# Mutations at the interface between a nanobody and a DUF6664 protein

Target, a DUF6664 domain-containing protein from Eubacteriales: MMEEIRLFDINSIELKELFDSVRMELKNKNDDYKKLKKQYHDIMDRFPNLQLIFEDDEVFELNKEECKMLQKIIQLGLKIDELEEYSIFFLGGKEAYSYFKKMGILKE

Starting nanobody, numbered sequentially along the chain: QVQLQESGGGLVQAGGSLRLSCAASGSIIRYYDVGWYRQAPGKQREFVAISLDDDTTYAGSVKGRFTISRDNAKNTVYLQMNSLEPEDTAVYYCNVFKNHRYYWGQGTQVTVSA

Modelled complex:
């Protein structure tokens, strides 16, 4: 009697945990990811007016240097996002490969 | 969205200790960078401590006196504050770095009397 093999449920806790495992792996093992995050935090430490830029009802006048650093924060965020996206995409491929092996589809 | 709630603030005499807690919901914080900032009246919010995986960084003014830590089972981050001085008086905010931005709690007041 074969057990039924289940595909990912997009709302499942298991899928959410799987995505979070990607962040843990990047956090622990990817030097570029670590460096990008450190640059982000360093800018936030050095430029207090940027710390609250995403909060509602907080309006700060920014000088030219602060505007340049805001541009950098945005660029850093996009690069961090890109690393996470690539890793999630690769995870999807690895999970699909493991699923096909478990079902015996790949043996021929 | 992540929601953060600080607690543990209060009035303490110089030389005393407090432990601040920041309970998180809506996200599992072990996957993210977490930190503490503070804001004294009339001053800008300033960095206190950040926990980055196996690395922690402290502001020079609190190094050796404050310790950031996590309890992943409770989804909570702590700031142990020892040898408190009147200059440590501020509202303390925890934060989480997620989705390329900072998320903040509402803050907890710490007042250190001489």
């Amino acid at each position: 009697m074969m057990e039924e093999i289940r595909l990912f449920d997009i709302n499942s806790i298991e899928l959410k945990e799987l995505f979070d495992s990607v962040r843990m792996e990047l956090k622990n093992k990817n030097d570029d990811y670590k460096k990008l995050k450190k640059q982000y935090h360093d800018i936030m430490d050095r430029f207090p007016n940027l710390q609250l830029i995403f909060e509602d009802d907080e309006v700060f006048e920014l000088n030219k240097e602060e505007c340049k650093m805001l541009q950098k924060i945005i660029q850093l965020g996009l690069k961090i996002d890109e690393l996470e996206e690539y890793s999630i995409f690769f995870l999807g491929g690895k999970e699909a490969y493991s699923y096909f092996k478990k079902m015996g589809i790949l043996k021929e | 969205q992540v929601q953060l709630q600080e607690s543990g603030g209060g009035l303490v005499q110089a030389g005393g200790s407090l432990r601040l807690s920041c309970a998180a919901s809506g996200s599992i914080i072990r996957y993210y960078d977490v930190g503490w900032y503070r804001q004294a009246p009339g001053k800008q919010r300033e960095f206190v401590a950040i926990s980055l995986d196996d690395d922690t960084t402290y502001a020079g003014s609190v190094k050796g006196r404050f310790t950031i830590s996590r309890d992943n089972a409770k989804n909570t981050v702590y700031l142990q504050m020892n040898s408190l001085e009147p200059e440590d008086t501020a509202v303390y905010y925890c934060n989480v770095f997620k989705n390329h931005r900072y998320y903040w709690g509402q803050g907890t007041q710490v007042t250190v009397s001489a």

The site lay on the target's helices. Binder CDR1 met target Asp20, Arg23, Met24 and Lys27, while CDR2 reached Lys27 and Lys38. Binder Asp33, Ile50, Phe97 and Tyr102 converged on target His41. All structures and binding changes came from computational prediction rather than experiment. Each round started from, and was compared with, the best design so far, termed the reference.

## Round 1: Y32D, L52I and H100Y

Binder Tyr32 hydrogen-bonded to target Arg23, Leu52 rested against target Lys38, and His100 contacted target Tyr40, Gly77 and Asp81. The mutated interface was predicted to be far less stable. No reliable binding geometry emerged, and no single mutation could be blamed.

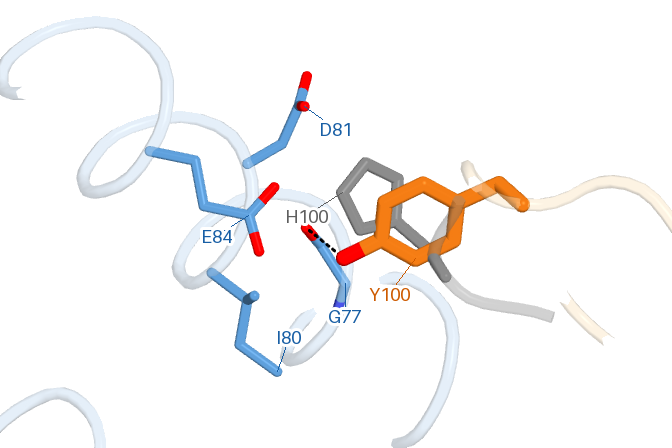
H100Y (old side chain gray, new orange) is shown with target Gly77, Ile80, Asp81 and Glu84 (blue). The close-ups each come from a single predicted structure, whose polar contacts are dashed; a bond that most other predictions lack is treated as absent in the text.

## Round 2: L52H

Binder Leu52, against target Lys38, was mutated alone. Histidine was predicted to hurt binding. It hydrogen-bonded to target His41 and Asp45, but the binder shifted and lost packing on target Lys37, Asp45 and Pro48, which may have outweighed the gains.

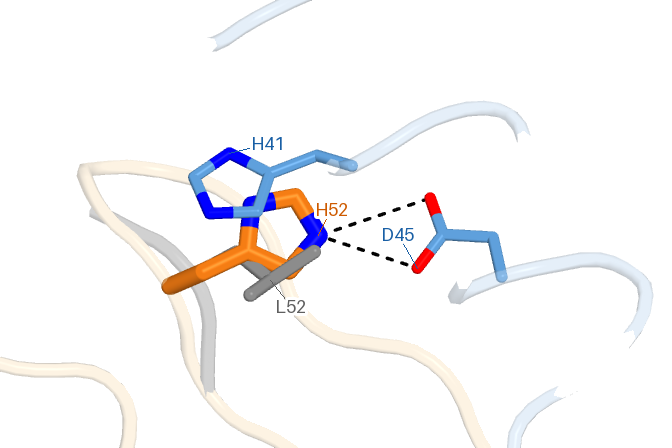
L52H is shown with target His41 and Asp45, with the old binder superposed on the new pose.

## Round 3: I28L, D55Q and Y102R

Binder Ile28 and Asp55 grazed target Glu17 and Lys38, respectively, while Tyr102 in CDR3 packed against target Tyr40, His41 and Met44. Predicted binding was greatly weakened. No dependable complex was obtained; losing the tyrosine was a plausible but unisolated cause.

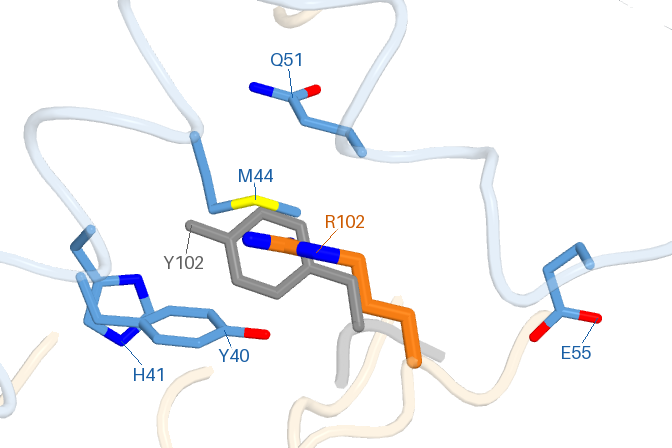
Y102R is shown with target Tyr40, His41 and Met44.

## Round 4: Y32H

Binder Tyr32 both packed against and hydrogen-bonded to target Arg23. The histidine variant was expected to bind about as avidly as the reference and was not kept. Only the packing survived, suggesting that the bond contributed little.

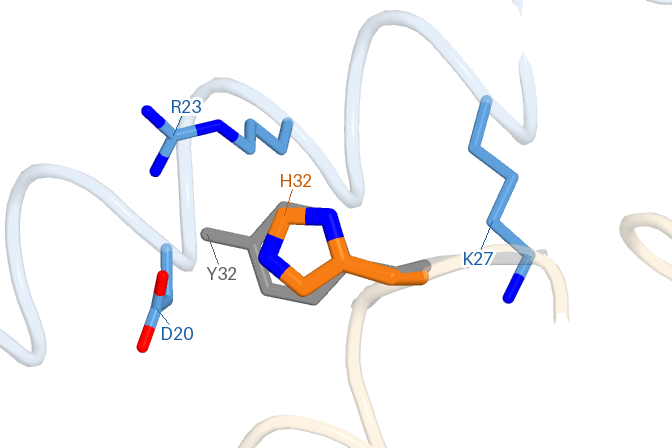
Y32H is shown with target Asp20, Arg23 and Lys27.

## Round 5: L52I, D53G and H100Y

In CDR2, Leu52 touched target Lys38 and Asp53 touched target Lys27; in CDR3, His100 met target Tyr40, Gly77 and Asp81. The mutated interface was predicted to be more stable, and this design became the reference.

Ile52 packed against target Lys27, Lys37 and His41, Gly53 made only glancing contacts, and Tyr100 hydrogen-bonded to target Asp81. Binder Asp33 gained a salt bridge to target Lys27, and framework Tyr37 a hydrogen bond to target Asp45. Glycine's flexibility may have let the binder settle, although this round did not separate the mutations.

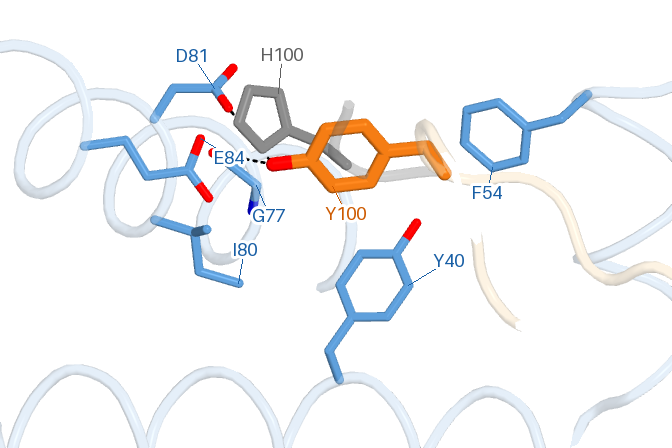
H100Y is shown with target Tyr40, Gly77 and Asp81.

## Round 6: Y100V

Binder Tyr100 lay against target Tyr40 and hydrogen-bonded to target Asp81 and the Gly77 backbone. Valine was predicted to hurt binding severely. It still touched Tyr40 and Gly77, but those hydrogen bonds disappeared, as did the salt bridge to target Lys27. Branching close to the backbone may have disturbed how the loop sat.

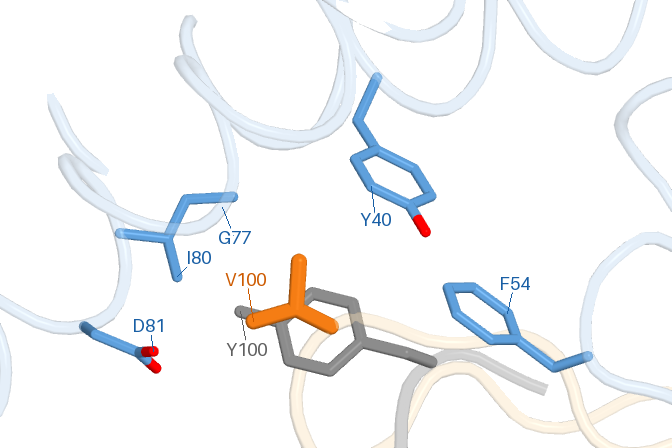
Y100V is shown with target Tyr40, Gly77 and Asp81.

## Round 7: Y31K

Binder Tyr31 packed against target Asp20, and its backbone hydrogen-bonded to target Lys27. Predicted binding was essentially unchanged, and the reference stood. Lysine kept the backbone bond and formed salt bridges with target Glu17 and Asp20, perhaps offset by bonds lost elsewhere to target Asn28 and Gln51.

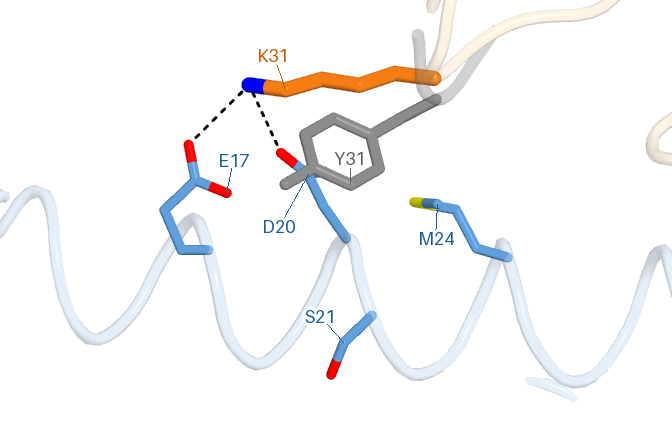
Y31K is shown with target Glu17, Asp20 and Met24.

## Round 8: Y32D

Binder Tyr32 now only brushed target Asp20 and Lys27. The aspartate variant was expected to bind more avidly and became the reference. Asp32 scarcely reached Lys27, and binder Tyr100 lost contact with target Gly77, so direct contacts did not explain the gain, though attraction to the lysine may have contributed.

This design differed from the round 1 variant only by D53G, indicating that Gly53 mattered greatly in this combination.

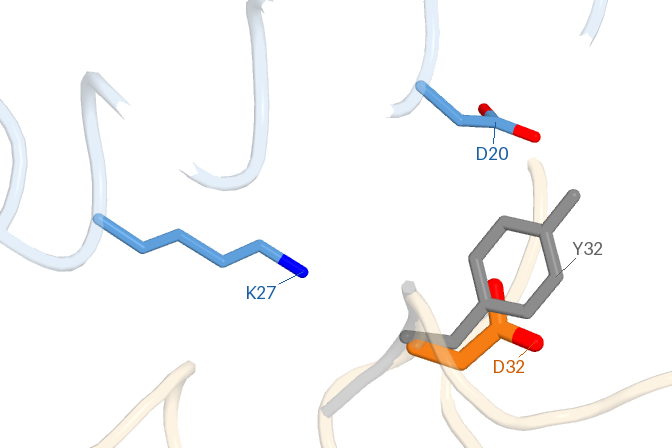
Y32D is shown with target Asp20 and Lys27.

## Round 9: D32E, T57P and Y102N

Binder Asp32 and Thr57 lightly touched target Lys27 and Lys38, respectively, while Tyr102 engaged target His41, Met44 and Gln51. The resulting interface was predicted to be far less stable. The binder could not be placed reliably; either the missing ring or proline's backbone constraint could have contributed.

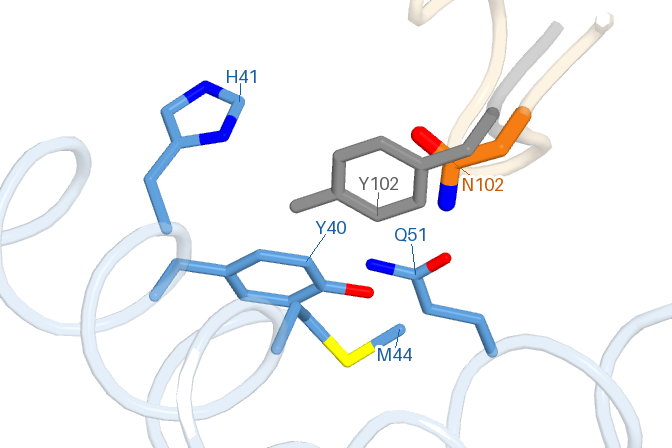
Y102N is shown with target His41, Met44 and Gln51.

## Round 10: R30Y

Binder Arg30 made marginal contact with target Met24. Tyrosine had no clear effect on predicted binding and was not adopted. It too only skimmed Met24, consistent with a peripheral position.

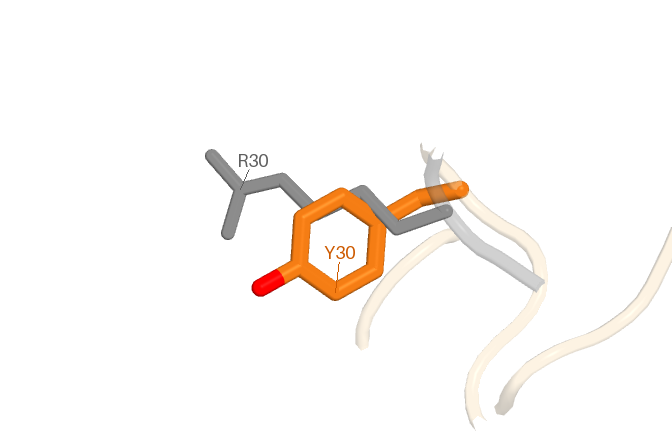
R30Y is shown with no target residue near enough to draw.

## Round 11: R30G, D33N and Y102D

Binder Arg30 grazed target Met24, Asp33 formed salt bridges with target Lys27 and Lys37, and both Asp33 and Tyr102 hydrogen-bonded to target His41. Computed binding was much weaker than that of the reference. No credible arrangement emerged, possibly because a paired charge and an aromatic ring were removed together.

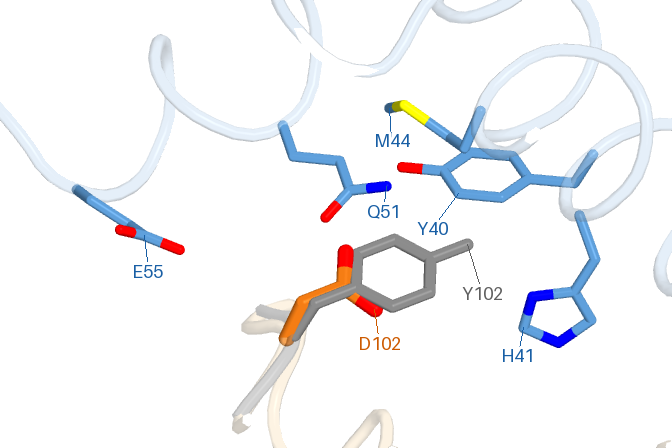
Y102D is shown with target His41, Met44 and Gln51, with the variant superposed on the earlier pose.

## Round 12: Y102Q

Binder Tyr102, spanning target His41, Met44 and Gln51, was mutated alone. The variant was expected to bind far less avidly. Glutamine retained only the Gln51 packing, the binder shifted, and its Asp55 lost a salt bridge to target Lys38. Tyrosine's broad ring and hydrogen bond therefore appeared to anchor the complex.

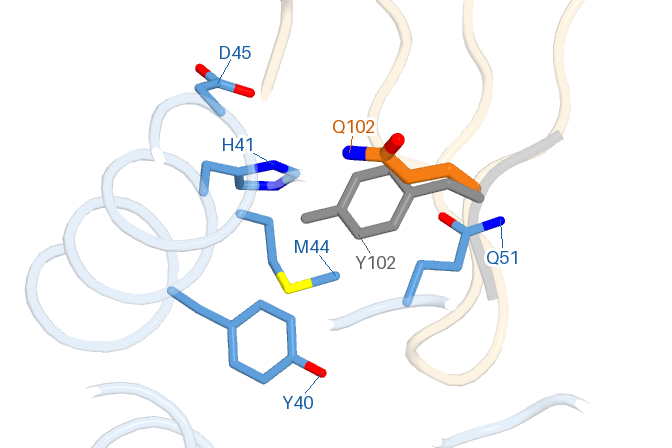
Y102Q is shown with target His41, Met44 and Gln51.

## Round 13: Y31F

Binder Tyr31 rested on target Asp20 and Met24, with its backbone bonded to target Lys27. The modelled interface was about as stable as before, and the reference was retained. Phenylalanine reproduced these contacts, suggesting that the hydroxyl was dispensable.

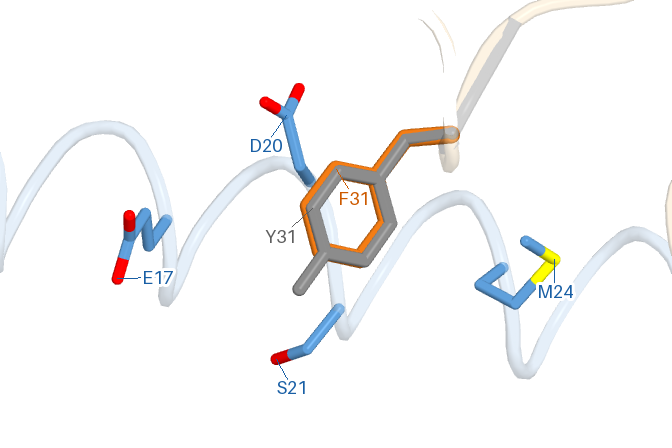
Y31F is shown with target Asp20 and Met24.

## Round 14: R30V, T57D and Y102N

Binder Arg30 and Thr57 skimmed target Met24 and Lys38, respectively, while Tyr102 covered target His41, Met44 and Gln51. Together, the mutations were predicted to hurt binding severely. Val30 stayed peripheral, and Asp57 replaced binder Asp55 as the salt-bridge partner of Lys38. Asn102 hardly reached target Gln51 and Glu55, making the lost tyrosine the likeliest cause in light of round 12.

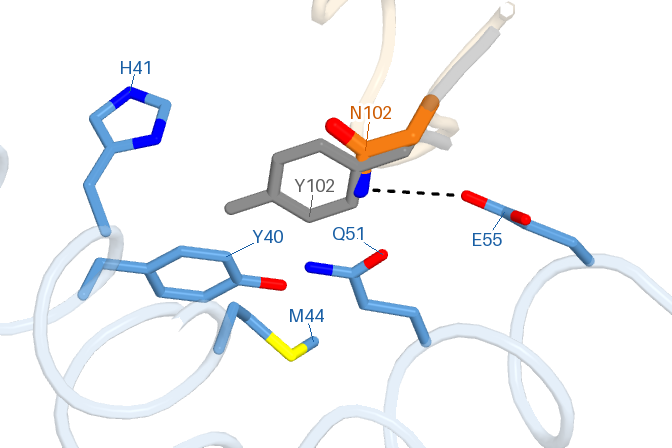
Y102N is shown with target His41, Met44, Gln51 and Glu55.

## Round 15: D55V

Binder Asp55 packed against target Lys34 and paired with target Lys38. Predicted binding was about level with the reference, which was kept. Valine made only faint contacts with target Lys27, Asn28 and Lys34. The salt bridge apparently added little, as is common where water competes for charges.

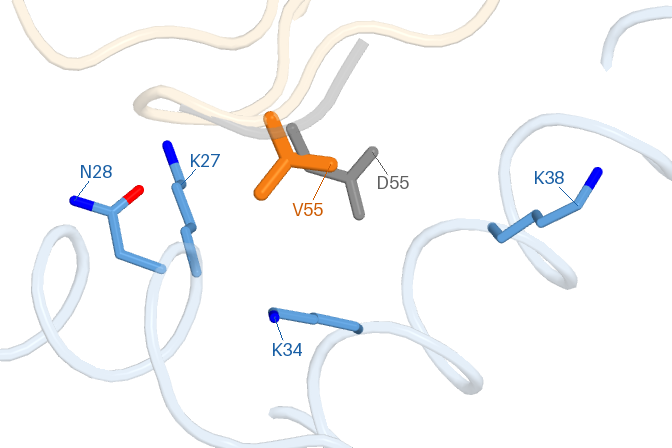
D55V is shown with target Lys27, Asn28, Lys34 and Lys38.

## Round 16: Y100N

Binder Tyr100 leaned on target Tyr40 and hydrogen-bonded to target Asp81. The asparagine variant was expected to bind about as avidly as the reference and was not carried forward. It merely brushed target Phe54. The valine penalty in round 6 may thus have reflected shape more than lost contacts, although that reference lacked Y32D.

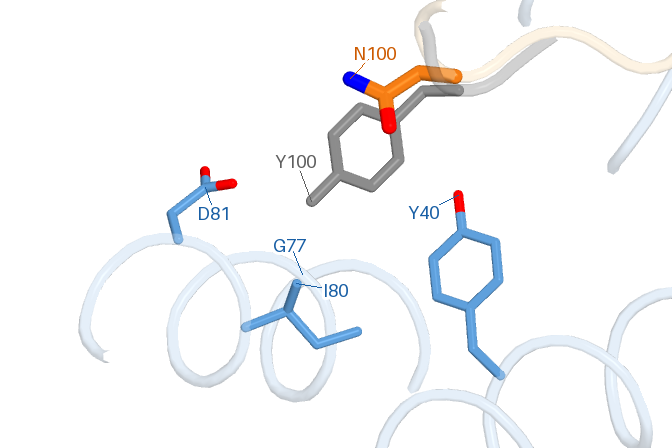
Y100N is shown with target Tyr40, Gly77 and Asp81.

## Round 17: F97Y

Binder Phe97 in CDR3 packed against target Tyr40 and His41. With tyrosine, the interface was predicted to be far less stable. No trustworthy geometry was available, but a snug site might have left no room or partner for the added hydroxyl.

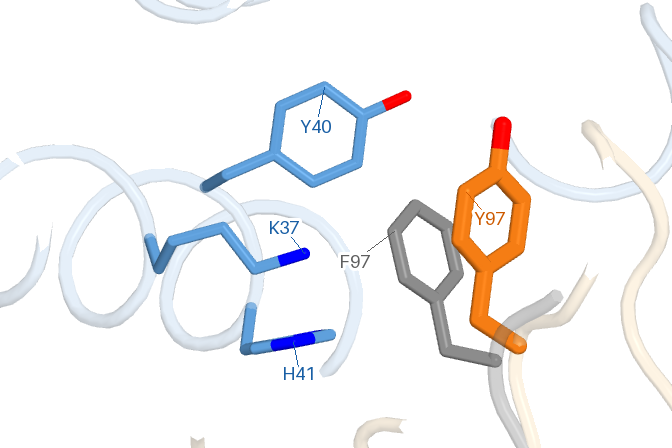
F97Y is shown with target Lys37, Tyr40 and His41, with the variant superposed on the earlier pose.

## Round 18: F97N

The same binder ring, against target Tyr40 and His41, was replaced with asparagine. This was predicted to hurt binding greatly, and the binder's placement was again uncertain. Both replacements added polarity, suggesting a need for a nonpolar side chain.

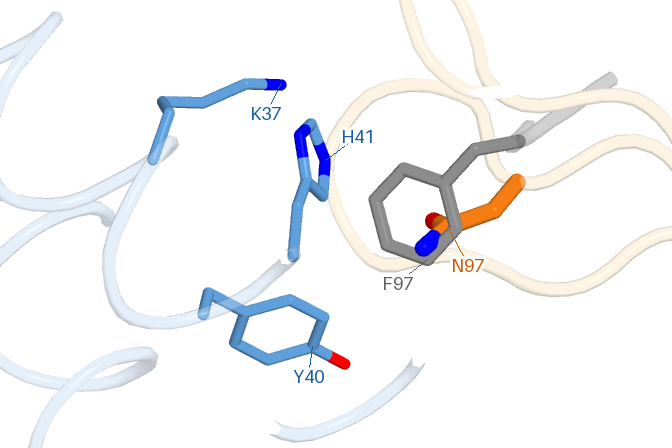
F97N is shown with target Lys37, Tyr40 and His41.

## The design with Y32D, L52I, D53G and H100Y

The round 8 design was the best overall. It was predicted to bind far better than the starting nanobody, with moderate confidence in its modelled interface.

Final sequence: QVQLQESGGGLVQAGGSLRLSCAASGSIIRYDDVGWYRQAPGKQREFVAISIGDDTTYAGSVKGRFTISRDNAKNTVYLQMNSLEPEDTAVYYCNVFKNYRYYWGQGTQVTVSA

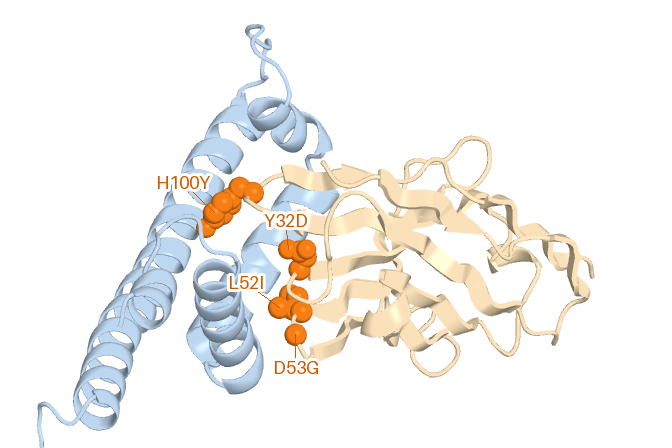
The final complex is shown with the target pale blue, the binder pale orange and the mutated side chains as orange spheres.

The predictions favored a binder with an aromatic core around target His41: nonpolar Phe97, also against target Tyr40, and hydrogen-bonding Tyr102, also against target Met44 and Gln51. Binder Asp33 paired with target Lys27 and Lys37, though it was never mutated alone. Nearby, the binder was favored with acidic Asp32 and flexible Gly53, in combination with Ile52 and Tyr100.

Binder positions 30, 31 and 55 tolerated the single mutations tried, and position 100 accepted asparagine. The predictions argued against histidine at 52, valine at 100, added polarity at 97, and trading the ring at 102 for a nonaromatic polar or charged side chain.